# Edits to a minibinder against a cyanobacterial nucleotidyltransferase domain protein

The starting design was a helical minibinder of 68 residues, modelled against a polymerase beta nucleotidyltransferase domain-containing protein from Cyanophyceae. All structures and outcomes here were computed rather than measured, and real binding may differ.

Target sequence: MQSYILGARAREKVQLAQLKQRQNQGLEIAKQAAKLLRQEFGATRVILFGSMLKPHIHKNSDIDLAVWNLPKSDYFQAVGKLQGLSEFEIDLIEPDKAPAYIIEAIAQGIEI

Starting binder sequence: SLEELIAELRAEVAELVAEFRETGDRREFIIEMYDLLYEYLDKGMDNPGDYKKMLRAFRALYDEFINQ

The two are predicted to dock like this:
Amino acid sequence: MQSYILGARAREKVQLAQLKQRQNQGLEIAKQAAKLLRQEFGATRVILFGSMLKPHIHKNSDIDLAVWNLPKSDYFQAVGKLQGLSEFEIDLIEPDKAPAYIIEAIAQGIEI
Amino acid sequence: SLEELIAELRAEVAELVAEFRETGDRREFIIEMYDLLYEYLDKGMDNPGDYKKMLRAFRALYDEFINQ
Repeated sequence: MQSYILGARAREKVQLAQLKQRQNQGLEIAKQAAKLLRQEFGATRVILFGSMLKPHIHKNSDIDLAVWNLPKSDYFQAVGKLQGLSEFEIDLIEPDKAPAYIIEAIAQGIEI
Repeated sequence: SLEELIAELRAEVAELVAEFRETGDRREFIIEMYDLLYEYLDKGMDNPGDYKKMLRAFRALYDEFINQ
């Protein structure tokens, strides 16, 4: 029984390490996305929020970005370029048009 | 429900895509798609999870019809 329990805990430790590595990759992609939004689309501010900032992510965790000063005619081109950066799902959210419950979620984020 | 709104959105996106393929007016298409997105984001979304699900559903529909 004890060797069975130790084997299960070893597998859990490996899974947690893999999720942490994936989270670090997501944070790097988020920084690349923010740079792209500023440099190619003239965005003035980008906030990362949501699951990437939690202590532990899930393997399906997404990258949530709030962006300011993105022209509406550029929205879909920007989303397409962001999605081309990696296999992570990226949600691009515009606070100027967002309801209060989205603004509250963004308030817990970090500027990147 | 969110599933019912997404089904309704699919029909409206298909109409905009058909119009774009007929006219070739890319700027008008992009503006109409953007306005449609925010129309549906205003339809009773009351939490960040459902808001993000609508954004992703819209993106998936956009990609589906643009790559046809």

The binder presented its second and third helices to the target. Its Ile30, Ile31, Met33, Tyr34, Leu37, Phe58 and Tyr62 covered the target stretch from Lys72 to Phe76, while its Tyr34 and Tyr38 hydrogen-bonded to target Glu94. Binder Pro48, Tyr51 and Leu55 met a hydrophobic patch formed by target Ile93, Pro99, Tyr101 and Ile102. Binder Lys52, Arg56 and Arg59 formed salt bridges with an acidic group comprising target Asp62, Asp64, Glu89 and Asp91.

Each variant was made from, and compared with, the best design up to that point, called the incumbent.

## Pro48→Trp

Predicted affinity for the Pro48→Trp variant stayed about the same, and the starting design was kept. In helix 3, the proline had rested against target Tyr101 and Ile102. The larger indole exchanged Tyr101 for target Phe49, Asp64 and Ile93, but binder Lys52 lost its salt bridge to Asp64, which may have offset the added burial.

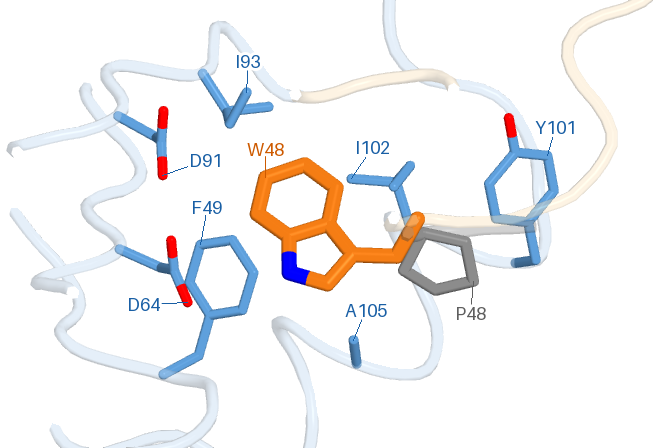
Pro48→Trp near target Phe49, Asp64, Ile93, Tyr101 and Ile102, with the old side chain in gray, the new one in orange and target residues in blue. In every panel, a dashed line is a polar contact in that particular model; the description keeps to bonds found in a majority of the models.

## Asn47→Ser/Tyr51→Met/Tyr62→Phe

The Asn47→Ser/Tyr51→Met/Tyr62→Phe variant's modelled grip was looser than before. Loop position 47 only grazed target Tyr101 with either side chain, and Phe62 stayed against target Phe76. Met51 lacked the tyrosine's contact with target Pro99, a possible cost, although the comparison could not separate the edits.

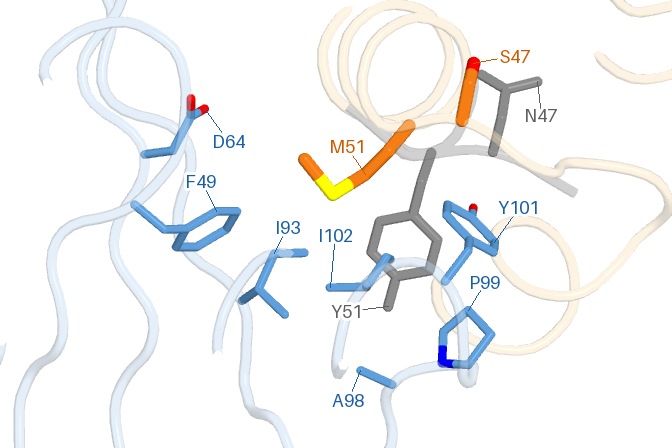
Tyr51→Met and Asn47→Ser near target Ile93, Pro99, Tyr101 and Ile102.

## Tyr51→Phe

The binder bearing Tyr51→Phe was predicted to underperform the incumbent. The ring still touched target Ile93, Pro99, Tyr101 and Ile102, while binder Tyr38 moved its hydrogen bond from the side chain of target Glu94 to its backbone. The missing hydroxyl evidently mattered to the model, but it had shown no hydrogen bond to the target that would explain why.

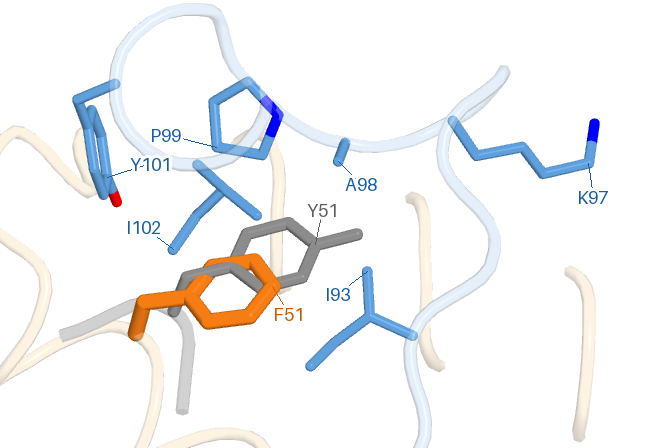
Tyr51→Phe beside target Ile93, Pro99, Tyr101 and Ile102.

## Ile31→Thr

Predicted affinity for the Ile31→Thr variant went up, and it became the incumbent. In helix 2, the isoleucine had lain against target Lys72 and Ser73, whereas the smaller threonine only brushed Lys72. Binder Ile30 gained contact with target Phe76, but the salt bridge from binder Asp35 to Lys72 disappeared, as did the contact of binder Tyr51 with target Ile93. These changes offered no clear reason for the gain.

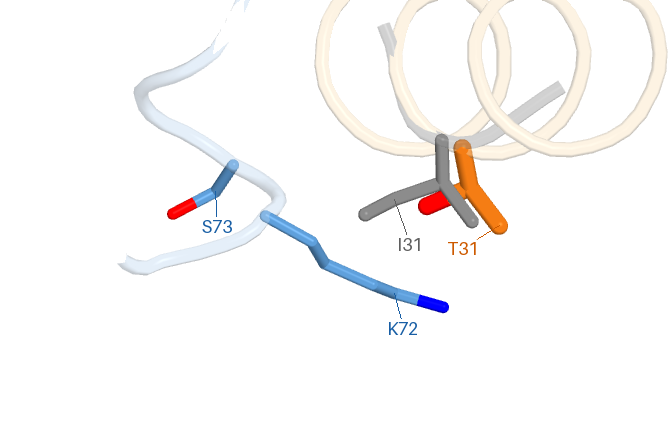
Ile31→Thr beside target Lys72 and Ser73.

## Tyr38→His/Tyr51→Met/Tyr62→Phe

The Tyr38→His/Tyr51→Met/Tyr62→Phe variant's computed hold was far looser than before. His38 preserved the hydrogen bond to target Glu94 and the contact with target Lys97, and Phe62 still met target Phe76. Met51 picked up target Ile93 but let go of Pro99 and Tyr101, suggesting that a flexible chain replaced the ring poorly, though the other edits may have contributed.

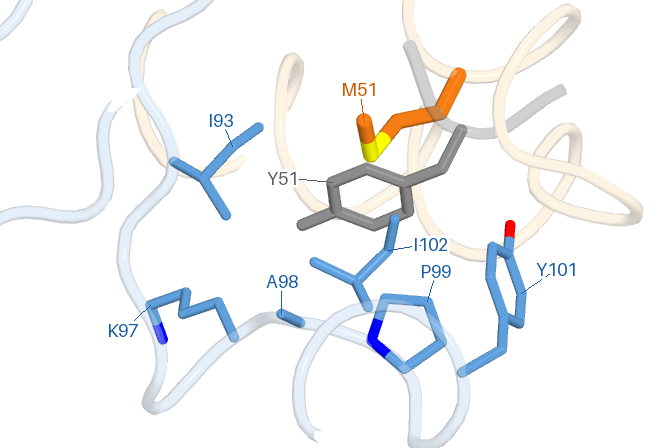
Tyr51→Met near target Ile93, Pro99, Tyr101 and Ile102.

## Ile30→Leu/Leu55→Ile/Arg56→Glu

The binder bearing Ile30→Leu/Leu55→Ile/Arg56→Glu fell far short of the incumbent in the prediction. Leu30 lost target Phe76, and Ile55 drew back from target Ile93. Arg56 had formed salt bridges with target Asp62 and Asp91, whereas glutamate placed a negative charge close to Asp62. Repulsion was a likely contributor, but was not tested alone.

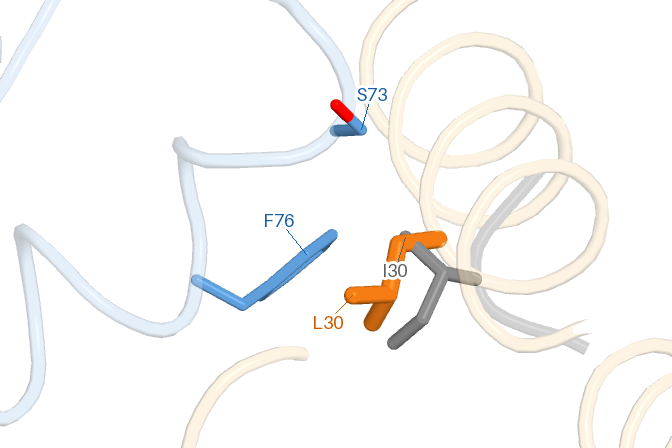
Ile30→Leu beside target Ser73 and Phe76.

## Tyr34→Phe/Asp46→Glu/Lys52→Arg

Predicted affinity for the Tyr34→Phe/Asp46→Glu/Lys52→Arg variant dropped sharply. Phe34 had no hydroxyl to offer target Glu94, and binder Tyr38 lost its hydrogen bond to that residue too. Arg52 bridged to target Asp62 and Asp91 where lysine had used Asp62 and Asp64, and loop position 46 remained peripheral. Releasing Glu94 may have been the main cost among these conservative edits.

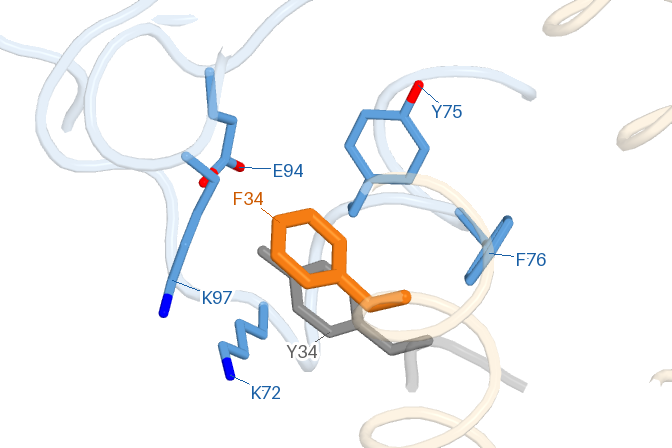
Tyr34→Phe among target Lys72, Tyr75, Phe76, Glu94 and Lys97.

## Leu55→Lys

The Leu55→Lys variant's expected grip was much looser than before. The leucine in helix 3 had leaned on target Ile93. Lysine instead formed a salt bridge with target Asp91 and a hydrogen bond to the backbone of target Leu92. These bonds apparently did not repay the lost hydrophobic contact and the cost of drawing a charge out of water.

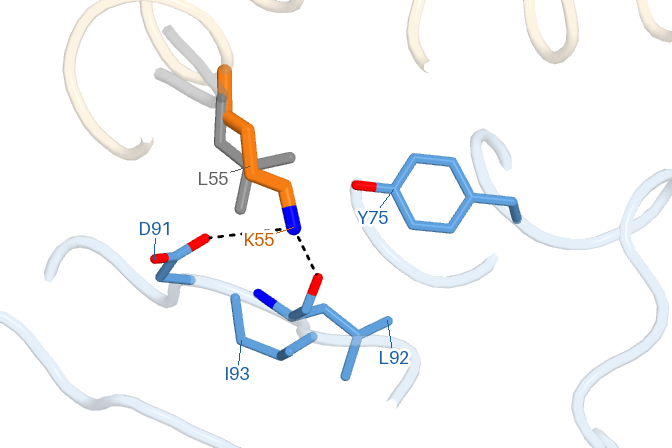
Leu55→Lys near target Asp91, Leu92 and Ile93.

## Tyr62→Phe

The binder bearing Tyr62→Phe was predicted to bind less well than the incumbent. Either ring sat against target Phe76, and no contact was lost, so the structure left the decline unexplained. The result suggested that this edit had contributed to both earlier losses in which it appeared.

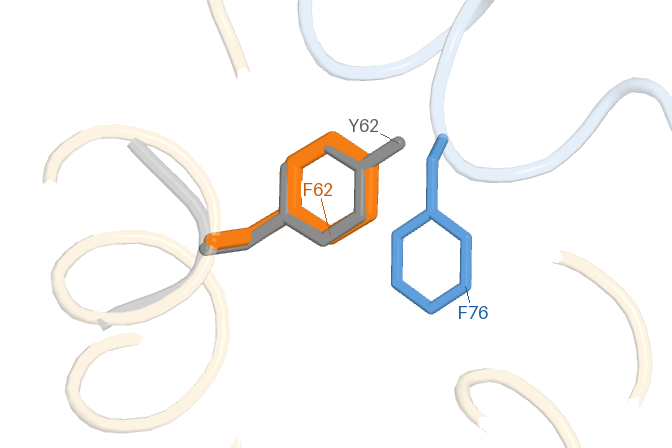
Tyr62→Phe beside target Phe76.

## Leu55→Ile/Arg56→Gln/Arg59→Lys

Predicted affinity for the Leu55→Ile/Arg56→Gln/Arg59→Lys variant fell steeply. The model could not place this binder reliably, so its new contacts were unknown. The original residues had engaged target Ile93, the Asp62 and Asp91 pair, and Val79, Glu89 and the Ile90 backbone, respectively. Removing both guanidinium groups may have left helix 3 poorly anchored.

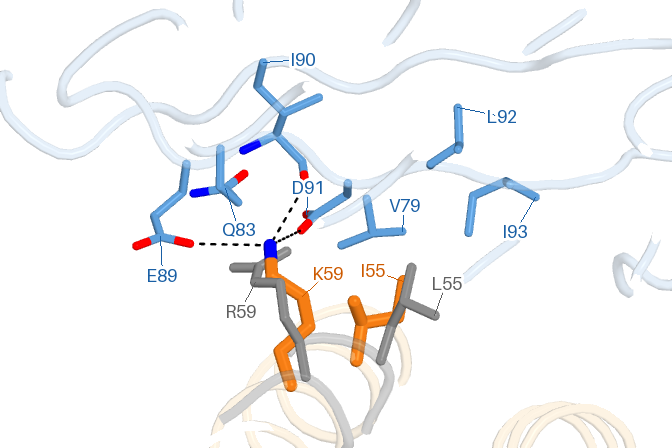
Arg59→Lys and Leu55→Ile with target Val79, Gln83 and Glu89 through Ile93.

## Glu8→Gln

The Glu8→Gln variant's modelled grip was about as tight as before, and the Ile31→Thr design remained the incumbent. Position 8 lay in helix 1 and made no lasting contact with the target as either residue, consistent with its charge mattering little.

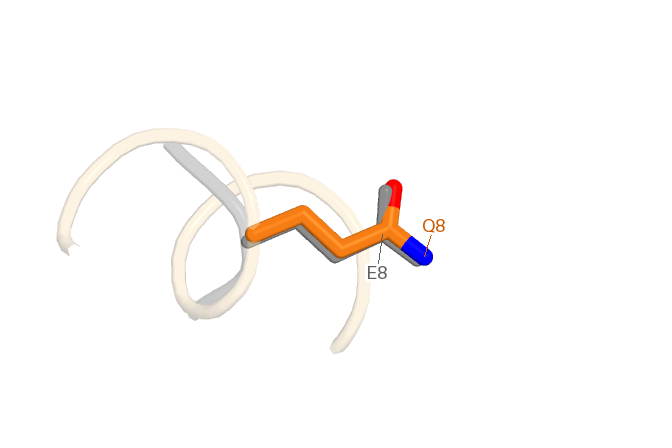
Glu8→Gln, with no target residue near enough to be drawn.

## Tyr34→Leu/Leu55→Glu/Phe58→Tyr

The binder bearing Tyr34→Leu/Leu55→Glu/Phe58→Tyr was computed to trail the incumbent by a wide margin, and its placement was too uncertain to assign contacts. The edits removed the ring that bonded to target Glu94, put an acid where leucine had met target Ile93, and added a hydroxyl to a ring facing target Phe76. Any of these could have destabilized the complex.

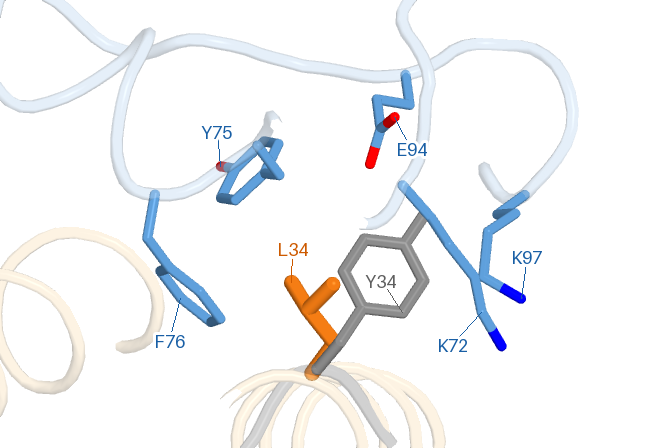
Tyr34→Leu near target Lys72, Tyr75, Phe76, Glu94 and Lys97, with the variant superimposed on the earlier design's pose.

## Tyr34→Glu/Pro48→Ile/Tyr51→Leu

Predicted affinity for the Tyr34→Glu/Pro48→Ile/Tyr51→Leu variant went down. Glu34 left target Glu94 and Lys97 and hydrogen-bonded to the target backbone from Ser73 to Tyr75. Ile48 traded target Tyr101 for Phe49, and Leu51 traded target Ile102 for Ile93. The new backbone bonds may have partly compensated for the loss of both aromatic rings.

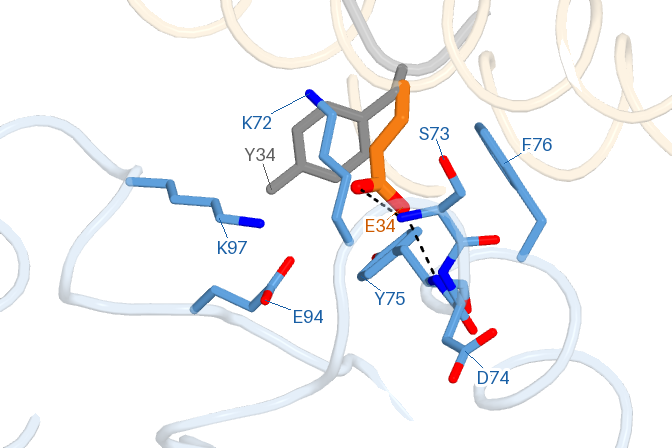
Tyr34→Glu near target Lys72 through Phe76, Glu94 and Lys97.

## Tyr51→Met

The Tyr51→Met variant's predicted grip was far looser than before. Methionine touched target Ile93, Tyr101 and Ile102 but again missed Pro99, and binder Tyr38 shifted its hydrogen bond to the backbone of target Glu94. Aromatic rings stack well on proline, which may explain part of the loss. Because phenylalanine had kept that contact and still done worse, the preference seemed specific to tyrosine.

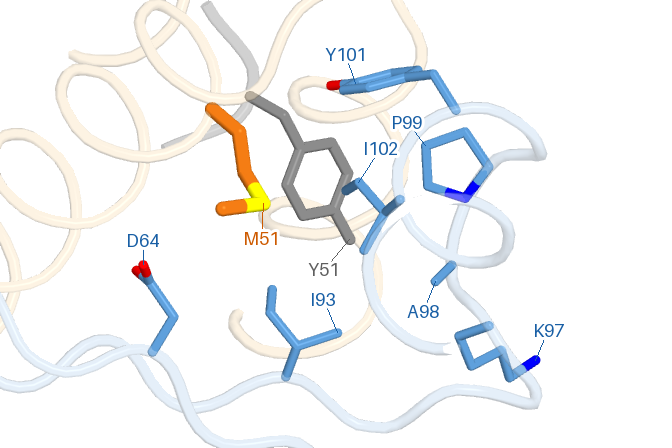
Tyr51→Met beside target Ile93, Pro99, Tyr101 and Ile102.

## Tyr34→Arg

The binder bearing Tyr34→Arg greatly underperformed the incumbent in the model. Arginine formed a salt bridge with target Glu94, but gave up target Tyr75 and Phe76 and brought its positive charge close to target Lys72 and Lys97. A neutral ring with a hydrogen-bonding tip probably suited this mixed site better, since it could satisfy the acid without repelling the lysines.

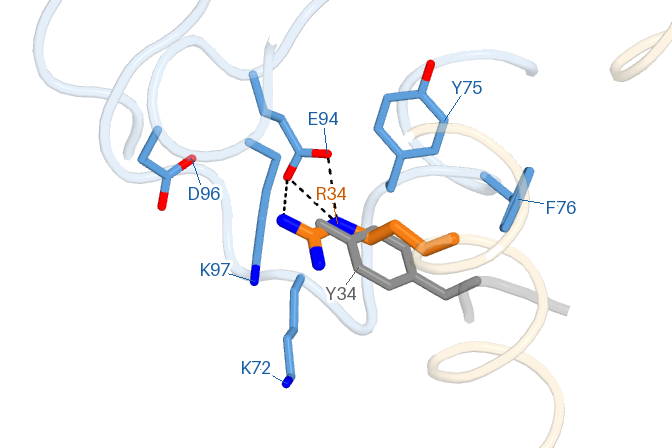
Tyr34→Arg among target Lys72, Tyr75, Phe76, Glu94 and Lys97.

## Thr31→Leu/Leu37→Met/Pro48→Trp

Predicted affinity for the Thr31→Leu/Leu37→Met/Pro48→Trp variant rose, making it the new incumbent. Leu31 restored close contact with target Lys72 and Ser73, and Met37 reached target Phe76 as well as Tyr75. Trp48 again spread across target Phe49, Asp64, Ile93 and Ile102. Broader nonpolar coverage was a plausible cause, but no single edit could be credited, and Pro48→Trp alone had been neutral in the starting design.

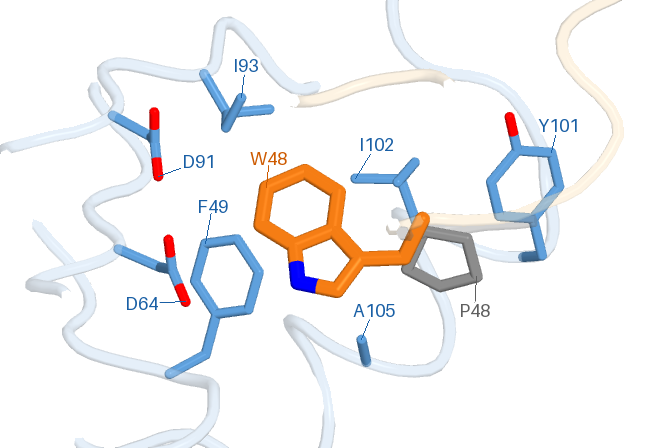
Pro48→Trp near target Phe49, Asp64, Ile93, Tyr101 and Ile102.

## Arg27→Gln/Gly44→Val/Met45→Lys

The Arg27→Gln/Gly44→Val/Met45→Lys variant's computed grip was tighter than before, and it replaced the incumbent. Positions 27 and 44, in helix 2, had no persistent target contact before or after. In the loop, Lys45 kept the backbone hydrogen bond to target Tyr101 and added contact with target Pro99. Binder Trp48 now also touched Tyr101 and formed a backbone hydrogen bond with it, while binder Asn47 lost one. The edits may together have seated the loop more closely.

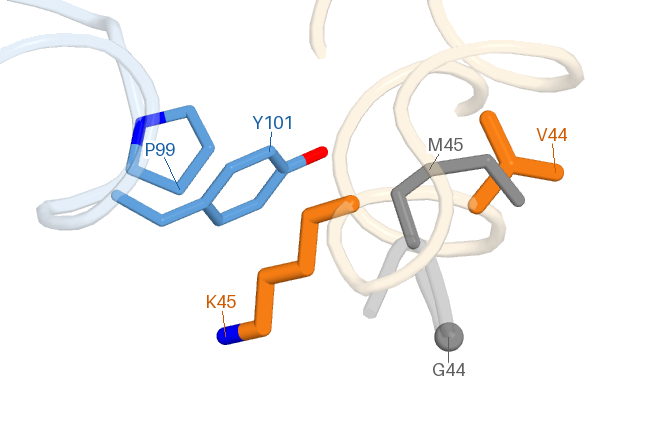
Met45→Lys and Gly44→Val with target Pro99 and Tyr101.

## Met33→Glu/Tyr34→Leu/Tyr51→Gln

The binder bearing Met33→Glu/Tyr34→Leu/Tyr51→Gln was predicted to lag far behind the incumbent. Glu33 set a charge against the hydrophobic target Phe76, and Leu34 no longer reached target Glu94 or Lys97. Gln51 touched only target Tyr101, leaving Ile93, Pro99 and Ile102. Each edit plausibly worsened the chemical match.

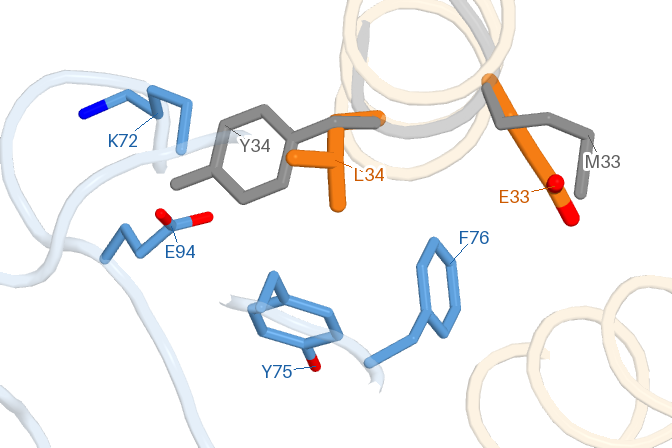
Tyr34→Leu and Met33→Glu near target Lys72, Tyr75, Phe76 and Glu94, with the old binder superimposed on the new pose.

## Met37→Leu/Lys52→Glu/Arg56→Gln

Predicted affinity for the Met37→Leu/Lys52→Glu/Arg56→Gln variant went down steeply. The binder shifted on the target, and none of the edited residues kept a stable contact. Met37 had covered target Tyr75 and Phe76, while Lys52 and Arg56 had between them bridged to target Asp62, Glu89 and Asp91. Reversing one charge and removing another probably undid the attraction to this acidic surface.

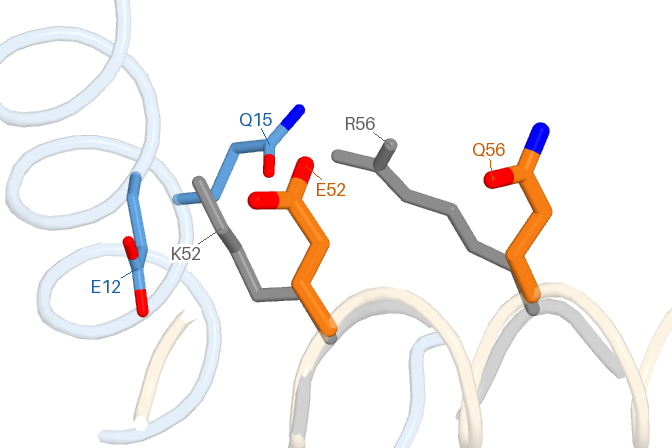
Lys52→Glu and Arg56→Gln near target Glu12 and Gln15, with the old binder superimposed on the new pose.

## The final design

The best design overall carried Arg27→Gln/Ile31→Leu/Leu37→Met/Gly44→Val/Met45→Lys/Pro48→Trp relative to the start. It was predicted to bind far better than the starting design, and its interface was modelled with confidence.

Final binder sequence: SLEELIAELRAEVAELVAEFRETGDRQEFILEMYDLMYEYLDKVKDNWGDYKKMLRAFRALYDEFINQ

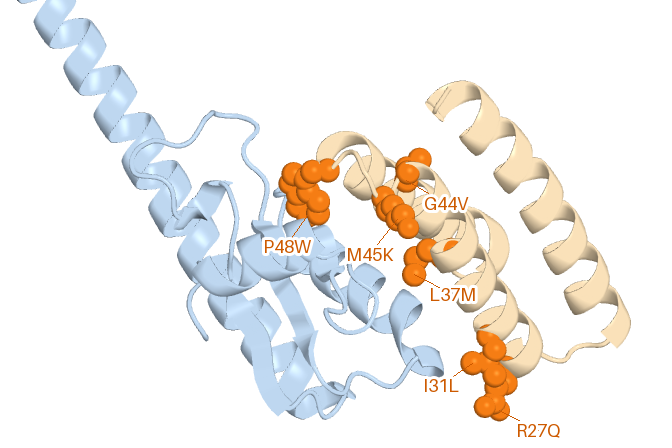
The whole final complex, with the target in pale blue, the binder in pale orange and side chains that differ from the start as orange spheres.

## What the predictions favored

The predictions favored tyrosine at binder positions 34, 51 and 62. Tyr34 lay between target Lys72, Tyr75 and Lys97 and, with binder Tyr38, hydrogen-bonded to target Glu94. Tyr51 covered target Ile93, Pro99 and Ile102, and Tyr62 met target Phe76. Every variant replacing one of these three fared worse, even with phenylalanine.

Positive side chains at binder positions 52, 56 and 59 matched the target's acidic surface around Asp62, Glu89 and Asp91, although these positions were only edited in combinations. Position 55 was best left as leucine, even though it made no close target contact in the final model.

The gains came around this core. The best design had nonpolar side chains at binder positions 30, 31, 33 and 37 along target Lys72 to Phe76, and Lys45 and Trp48 engaging the target region from Pro99 to Ile102. The edits to avoid, by these predictions, were those that removed the key tyrosines, made position 34 or 55 charged, or stripped positive charge from helix 3, since a new salt bridge did not by itself make up for lost packing.